Nanobody variants against the toxin CcdB

Target, toxin CcdB: MAKFDVYRQKSGGPFVLDCQADLLSDLNTRLVVPLLPIDRAPKPAARLNPIFEVEGARFVMVTQFAASVPIREIGEIVQSLGSEADAIGAALDMLIIGF

Starting nanobody (VHH), numbered sequentially along the chain: EVQLVESGGGVVQPGGSLRLSCAASGFELDFYAMYWYRQAAGIERELIASIDMFYRPGYVKSVKGRFTISRDNSENTMYLQMNSLRAEDTGLYYCAKNEEPVAPEELDPNIELDYWGQGTLVTVSS

All structures and binding outcomes described here were computed, and none was measured.

1. Phe54Tyr+Pro101Trp changed two loops of the starting binder. Phe54 in CDR2 sat against the target's Val16, Val32, Pro34, Ala67 and Val69, while Pro101 in CDR3 touched target Arg40. Predicted binding was far weaker, and the variant could not be placed reliably on the target. A hydroxyl on a nonpolar patch or a bulky ring in CDR3 could each have been responsible.

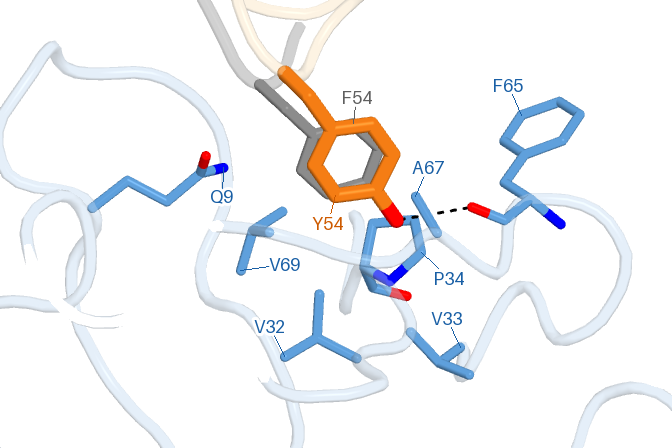
Phe54Tyr near target Val32, Pro34, Ala67 and Val69, with the old side chain gray, the new one orange and target residues blue. The close-ups each come from a single predicted structure, whose polar contacts are dashed; the description keeps to bonds found in a majority of the models.

2. Tyr55Trp+Ala103Ile enlarged two side chains. Tyr55 in CDR2 lay against target Ser11 and Gly12 and hydrogen-bonded to the Ser11 backbone, and Ala103 in CDR3 touched target Phe65. The variant came out far behind the starting design in the prediction. No dependable bound structure emerged, perhaps because one or both sites lacked room.

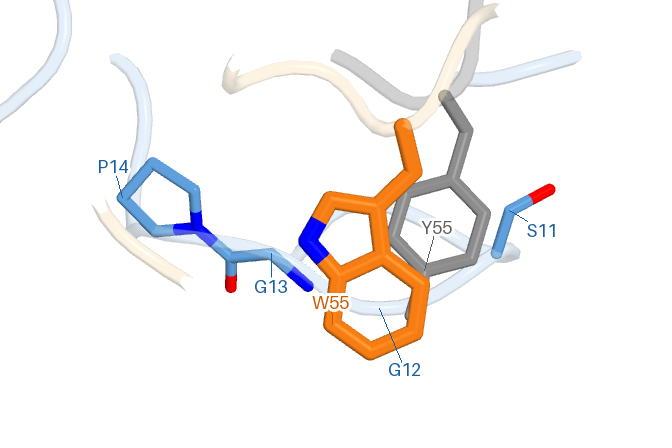
Tyr55Trp beside the target loop from Ser11 to Pro14.

3. Phe54Met+Tyr55Ser removed two neighboring CDR2 rings, one on the target's nonpolar strand patch and the other at its Ser11 and Gly12. The calculation strongly disfavored the pair and left the binding geometry uncertain. Lost packing was a plausible cause, though it could not be assigned to either position.

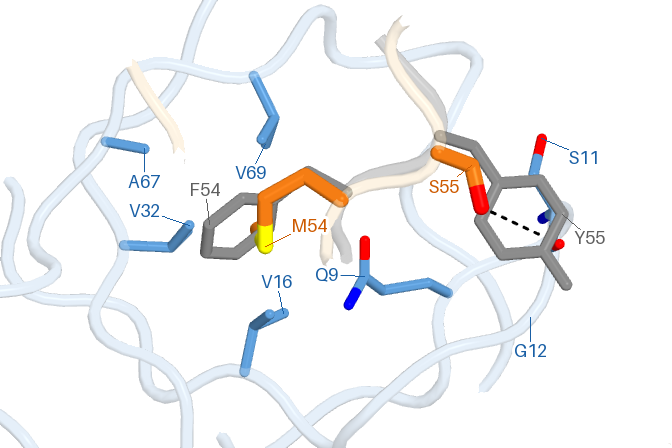
Phe54Met+Tyr55Ser with target Ser11, Gly12, Val16, Val32 and Val69.

4. Pro101Trp alone replaced the CDR3 proline that rested on target Arg40. It was predicted to diminish binding greatly, and no reliable complex was obtained. This mutation was therefore enough to account for variant 1, leaving the effect of Phe54Tyr unknown. The large indole may have been hard to accommodate in this loop.

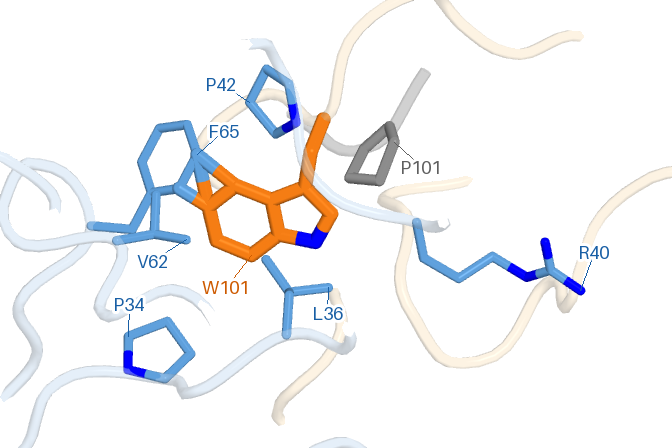
Pro101Trp among target Leu36, Arg40, Pro42 and Phe65.

5. Phe54Met+Tyr55Arg put methionine in place of the ring on the target's nonpolar patch, and arginine in place of the tyrosine bonded to target Ser11. Predicted binding was again much weaker than for the starting design, with no trustworthy placement. Phe54Met was shared with variant 3, which cast suspicion on exchanging a flat ring for a flexible chain, but it was never tested alone.

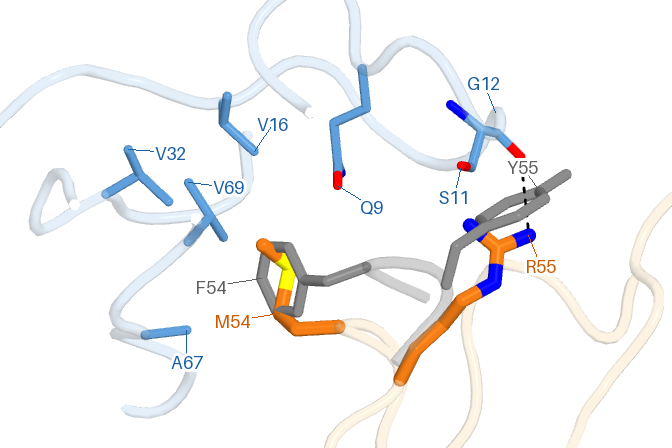
Phe54Met+Tyr55Arg with target Ser11, Gly12, Val16, Ala67 and Val69.

6. Tyr55Asn+Pro57Lys altered the CDR2 tyrosine at target Ser11 and Gly12, along with a nearby binder proline that had no lasting target contact. The variant came out ahead in the prediction and became the running best. Asn55 stayed against Ser11 and hydrogen-bonded to the Gly12 backbone, Lys57 found no consistent partner, and binder Phe31 gained contact with target Gly13. A compact amide may have suited the exposed backbone of this loop, or removing the proline may have let CDR2 settle differently.

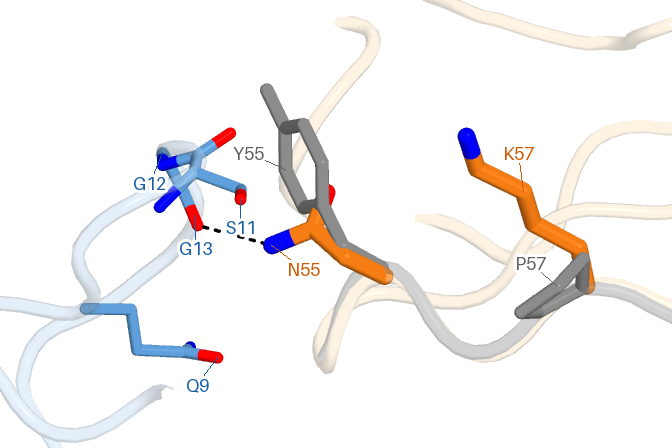
Tyr55Asn+Pro57Lys with target Gln9, Ser11, Gly12 and Gly13.

7. Phe31Val shortened a CDR1 residue that, in the new running best, touched target Gly13, Pro14, Pro37 and Arg40. The mutation was predicted to be harmful. Val31 only grazed Pro14 and Arg40, suggesting that it was too short to fill the space between them.

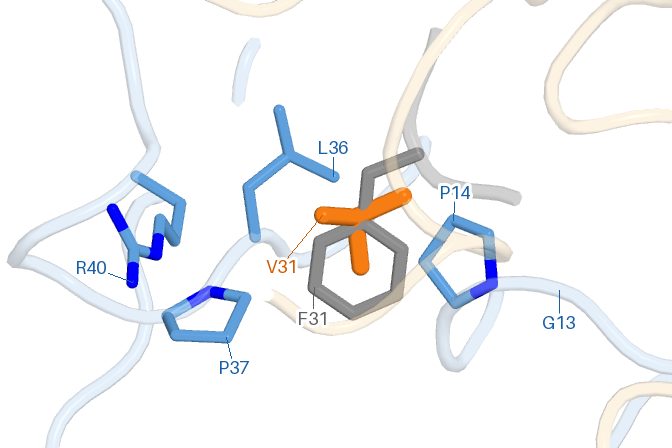
Phe31Val near target Gly13, Pro14, Pro37 and Arg40.

8. Asp30Gln+Phe31Val combined the same shortening with a change to CDR1 Asp30, which lay against target Gly13 and hydrogen-bonded to its backbone. The calculation disfavored this variant too. Gln30 kept both interactions, but Val31 touched only target Arg40. Binder Asn55 gained a hydrogen bond to the backbone of target Ser11, while binder Glu28 lost its salt bridge to Arg40. The valine could have explained the decline without any harm from glutamine.

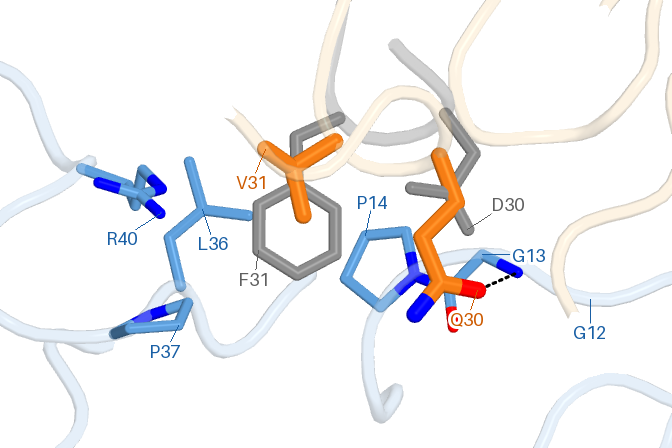
Asp30Gln+Phe31Val with target Gly13, Pro14, Pro37 and Arg40.

9. Pro101Phe+Pro104Tyr replaced two CDR3 prolines, both of which touched target Phe65 in the running best. Predicted binding was essentially unchanged, and the pair was not carried forward. Phe101 reached target Pro42 as well as Phe65, whereas Tyr104 made no persistent contact. Binder Phe31 lost contact with target Arg40, and binder Asn55 lost its bond to target Gly12, so gains and losses may have cancelled.

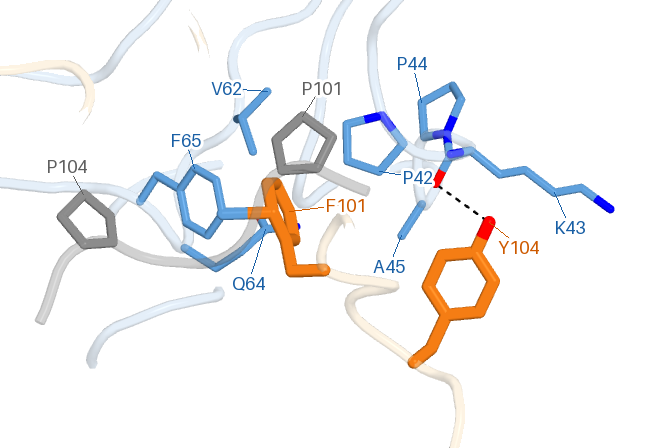
Pro101Phe+Pro104Tyr near target Pro42 and Phe65, with the old binder laid onto the new pose.

10. Glu28His+Val102Trp changed the CDR1 glutamate that formed a salt bridge with target Arg40 and a CDR3 valine that brushed target Phe65. The variant fell far behind in the prediction and had no well-defined bound position. Histidine, being mostly neutral, would not replace the negative charge, although the bulk of tryptophan could also have been the cause.

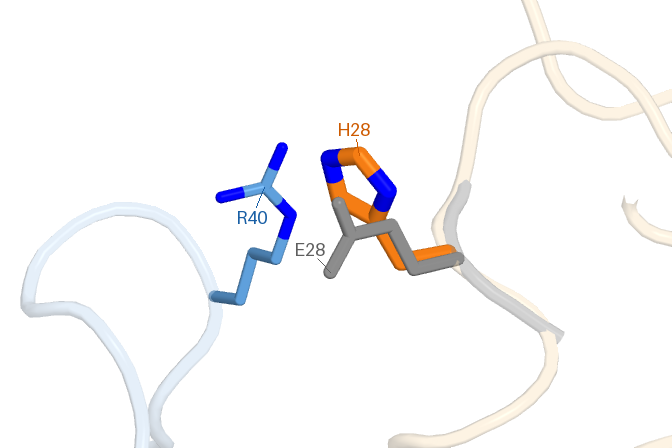
Glu28His and target Arg40, with the variant laid onto the earlier design's pose.

11. Phe54Asn put a small polar amide in place of the CDR2 ring that lay on target Val16, Val32, Pro34, Ala67 and Val69. It was predicted to be very harmful, and no convincing complex was found. These target side chains offer no hydrogen-bonding partners, so asparagine probably gave up hydrophobic burial with nothing in return.

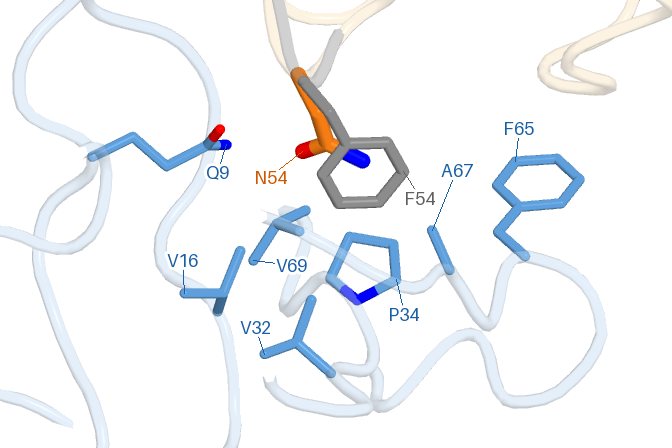
Phe54Asn near target Val16, Val32, Pro34, Ala67 and Val69, with the variant laid onto the earlier design's pose.

12. Met53Val+Ala103Gly trimmed two binder residues. Met53 in CDR2 lay against target Pro14, Pro34 and Phe65 and used its backbone to hydrogen-bond to target Gln9, while Ala103 only skimmed Phe65. Predicted binding was far weaker, and the new contacts could not be established. Valine may have lacked the reach of methionine, or glycine may have loosened CDR3.

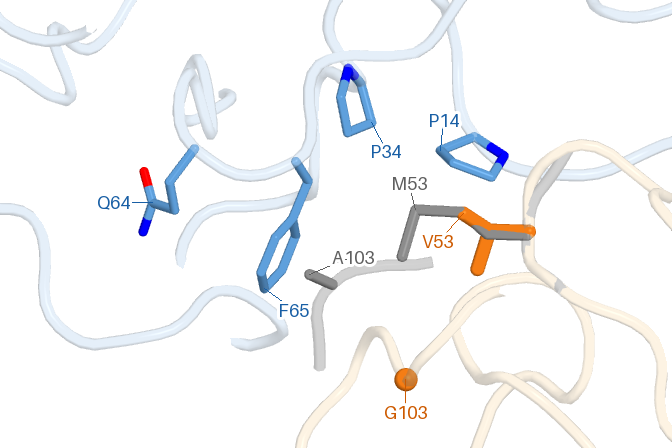
Met53Val+Ala103Gly with target Pro14, Pro34, Gln64 and Phe65.

13. Phe31Leu exchanged the CDR1 ring touching target Gly13, Pro14, Pro37 and Arg40 for a branched aliphatic chain. It was predicted to boost binding and was kept in the running best. Leu31 retained Pro14, Pro37 and Arg40 and added no partner, so the contacts alone did not explain the gain. Leucine may have fitted more comfortably than phenylalanine while reaching farther than valine.

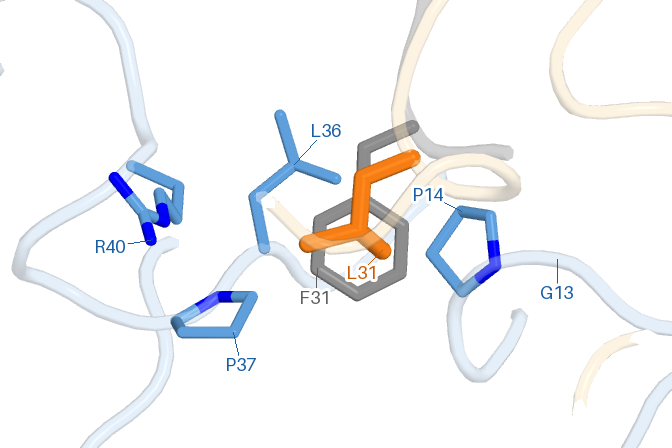
Phe31Leu beside target Pro14, Leu36, Pro37 and Arg40.

14. Leu31Tyr returned a ring, now with a hydroxyl, to the binder position facing target Pro14, Pro37 and Arg40. The variant came out behind in the prediction. Tyr31 kept those contacts and added target Leu36, but binder Asp30 lost its hydrogen bond to target Gly13, and binder Pro104 left target Phe65. The larger side chain probably shifted the binder at the expense of other contacts.

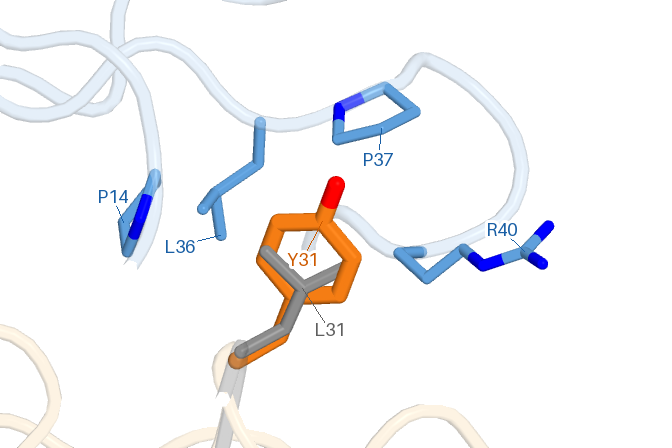
Leu31Tyr with target Pro14, Leu36, Pro37 and Arg40.

15. Met53Phe placed a ring at the CDR2 position that touched target Pro14, Pro34 and Phe65. The calculation disfavored it. Phe53 had the same partners and kept the backbone hydrogen bond to target Gln9, so the contacts gave no explanation. A flexible methionine may simply have followed this surface better.

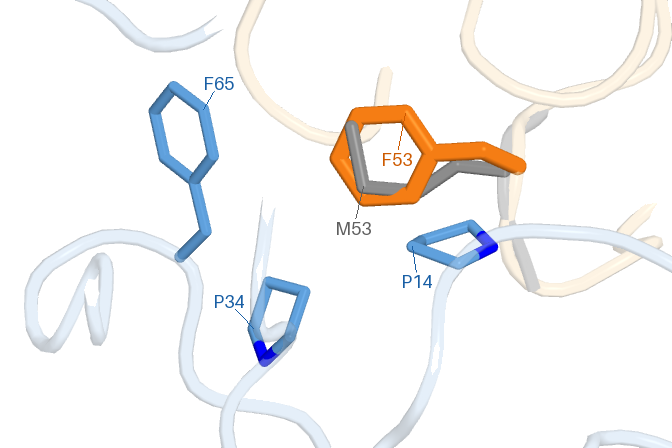
Met53Phe among target Pro14, Pro34 and Phe65.

16. Phe54Val+Asn55Ser shrank two CDR2 residues. Phe54 covered target Val16, Pro34, Ala67 and Val69, and Asn55 touched target Ser11 and bonded to the Gly12 backbone. The pair was predicted to diminish binding sharply. Val54 reached only target Gln9 and Val69, Ser55 made glancing contact with target Gln9, Ser11 and Glu73, and binder Leu31 lost target Pro37. Poor coverage of the nonpolar patch was a likely contributor, in line with the other replacements of Phe54.

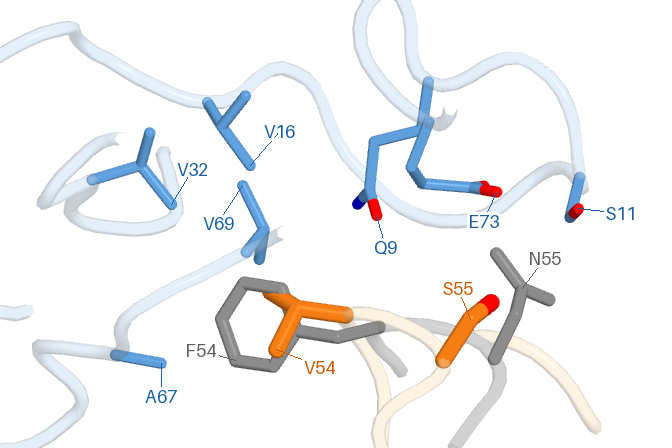
Phe54Val+Asn55Ser with target Gln9, Ser11, Val69 and Glu73.

17. Gly26Trp+Val102Thr changed two marginal contacts, where Gly26 in CDR1 grazed target Arg40 and Val102 in CDR3 grazed target Phe65. Predicted binding was stronger, and both mutations joined the running best. Trp26 hydrogen-bonded to Arg40 through its backbone, Thr102 still only brushed Phe65, and binder Pro104 lost its contact with Phe65. The tryptophan may have helped by positioning the CDR1 backbone, but neither mutation was tested separately.

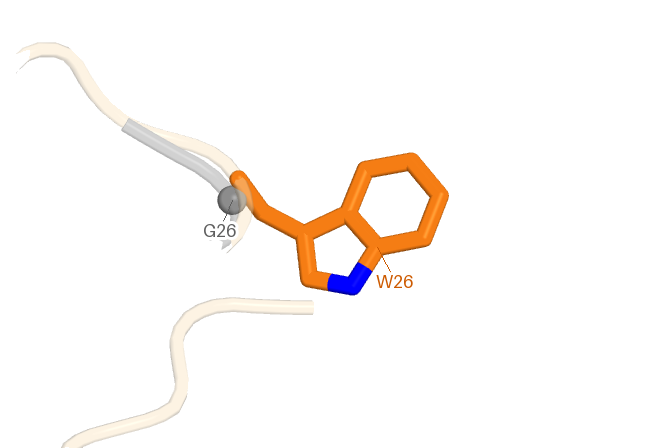
Gly26Trp, with no target residue close enough to be drawn.

18. Asp30Ser shortened and neutralized the CDR1 residue that lay on target Gly13 and hydrogen-bonded to its backbone. The calculation strongly disfavored the change. Ser30 made only faint contact with target Gly13 and Pro14. Binder Trp26 and Glu28 lost their hydrogen bond and salt bridge to target Arg40, and binder Leu31 lost target Pro37, suggesting that Asp30 had held much of CDR1 in place.

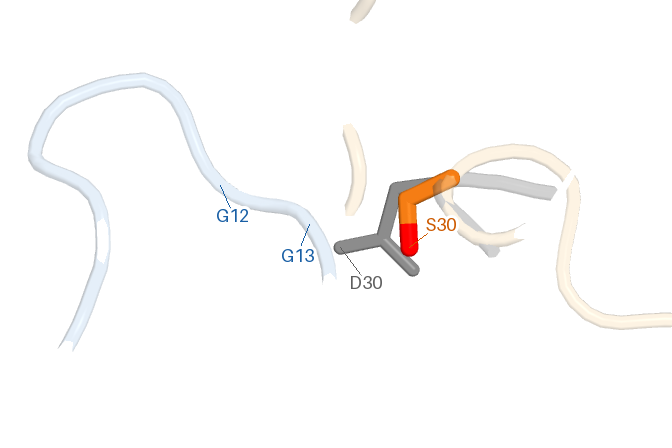
Asp30Ser beside target Gly12 and Gly13.

The best design overall was variant 17, which carried Gly26Trp+Phe31Leu+Tyr55Asn+Pro57Lys+Val102Thr. It came out far ahead of the starting design in the prediction, and its interface was modelled with moderate confidence.

Final sequence: EVQLVESGGGVVQPGGSLRLSCAASWFELDLYAMYWYRQAAGIERELIASIDMFNRKGYVKSVKGRFTISRDNSENTMYLQMNSLRAEDTGLYYCAKNEEPTAPEELDPNIELDYWGQGTLVTVSS

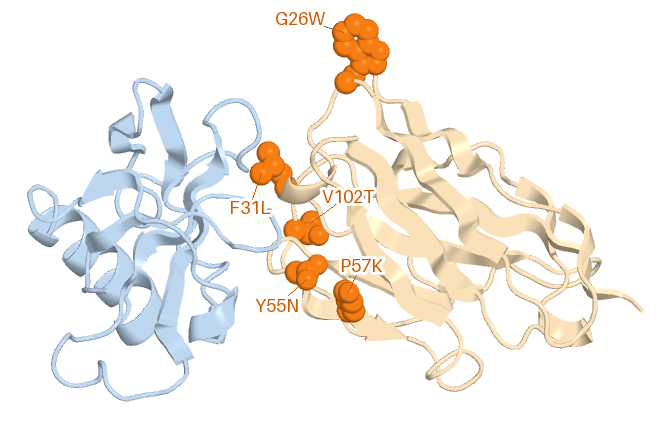
The final complex, with the target pale blue, the binder pale orange and side chains that differ from the start shown as orange spheres.

In CDR2, the predictions favored phenylalanine at binder position 54, covering target Val16, Pro34, Ala67 and Val69, and a flexible methionine at 53, against target Pro14, Pro34 and Phe65. Asparagine at 55, beside target Ser11, was favored together with lysine at 57. In the final model, binder framework residues Arg71 and Asn73 hydrogen-bonded to the backbones of target Gly12 and Ser11, respectively.

In CDR1, the predictions favored a medium-sized aliphatic leucine at 31 and a polar side chain at 30, such as aspartate, able to reach the backbone of target Gly13. Binder Glu28 and the backbone of Trp26, introduced together with Thr102, engaged target Arg40. CDR3 kept compact residues, with Pro101 on target Leu36 and Arg40 and Ala103 on target Phe65.

The calculations argued against serine at binder position 30, valine or tyrosine at 31, phenylalanine at 53 and tryptophan at 101. Every variant that gave up binder Phe54, alone or alongside another mutation, was predicted to bind far more weakly.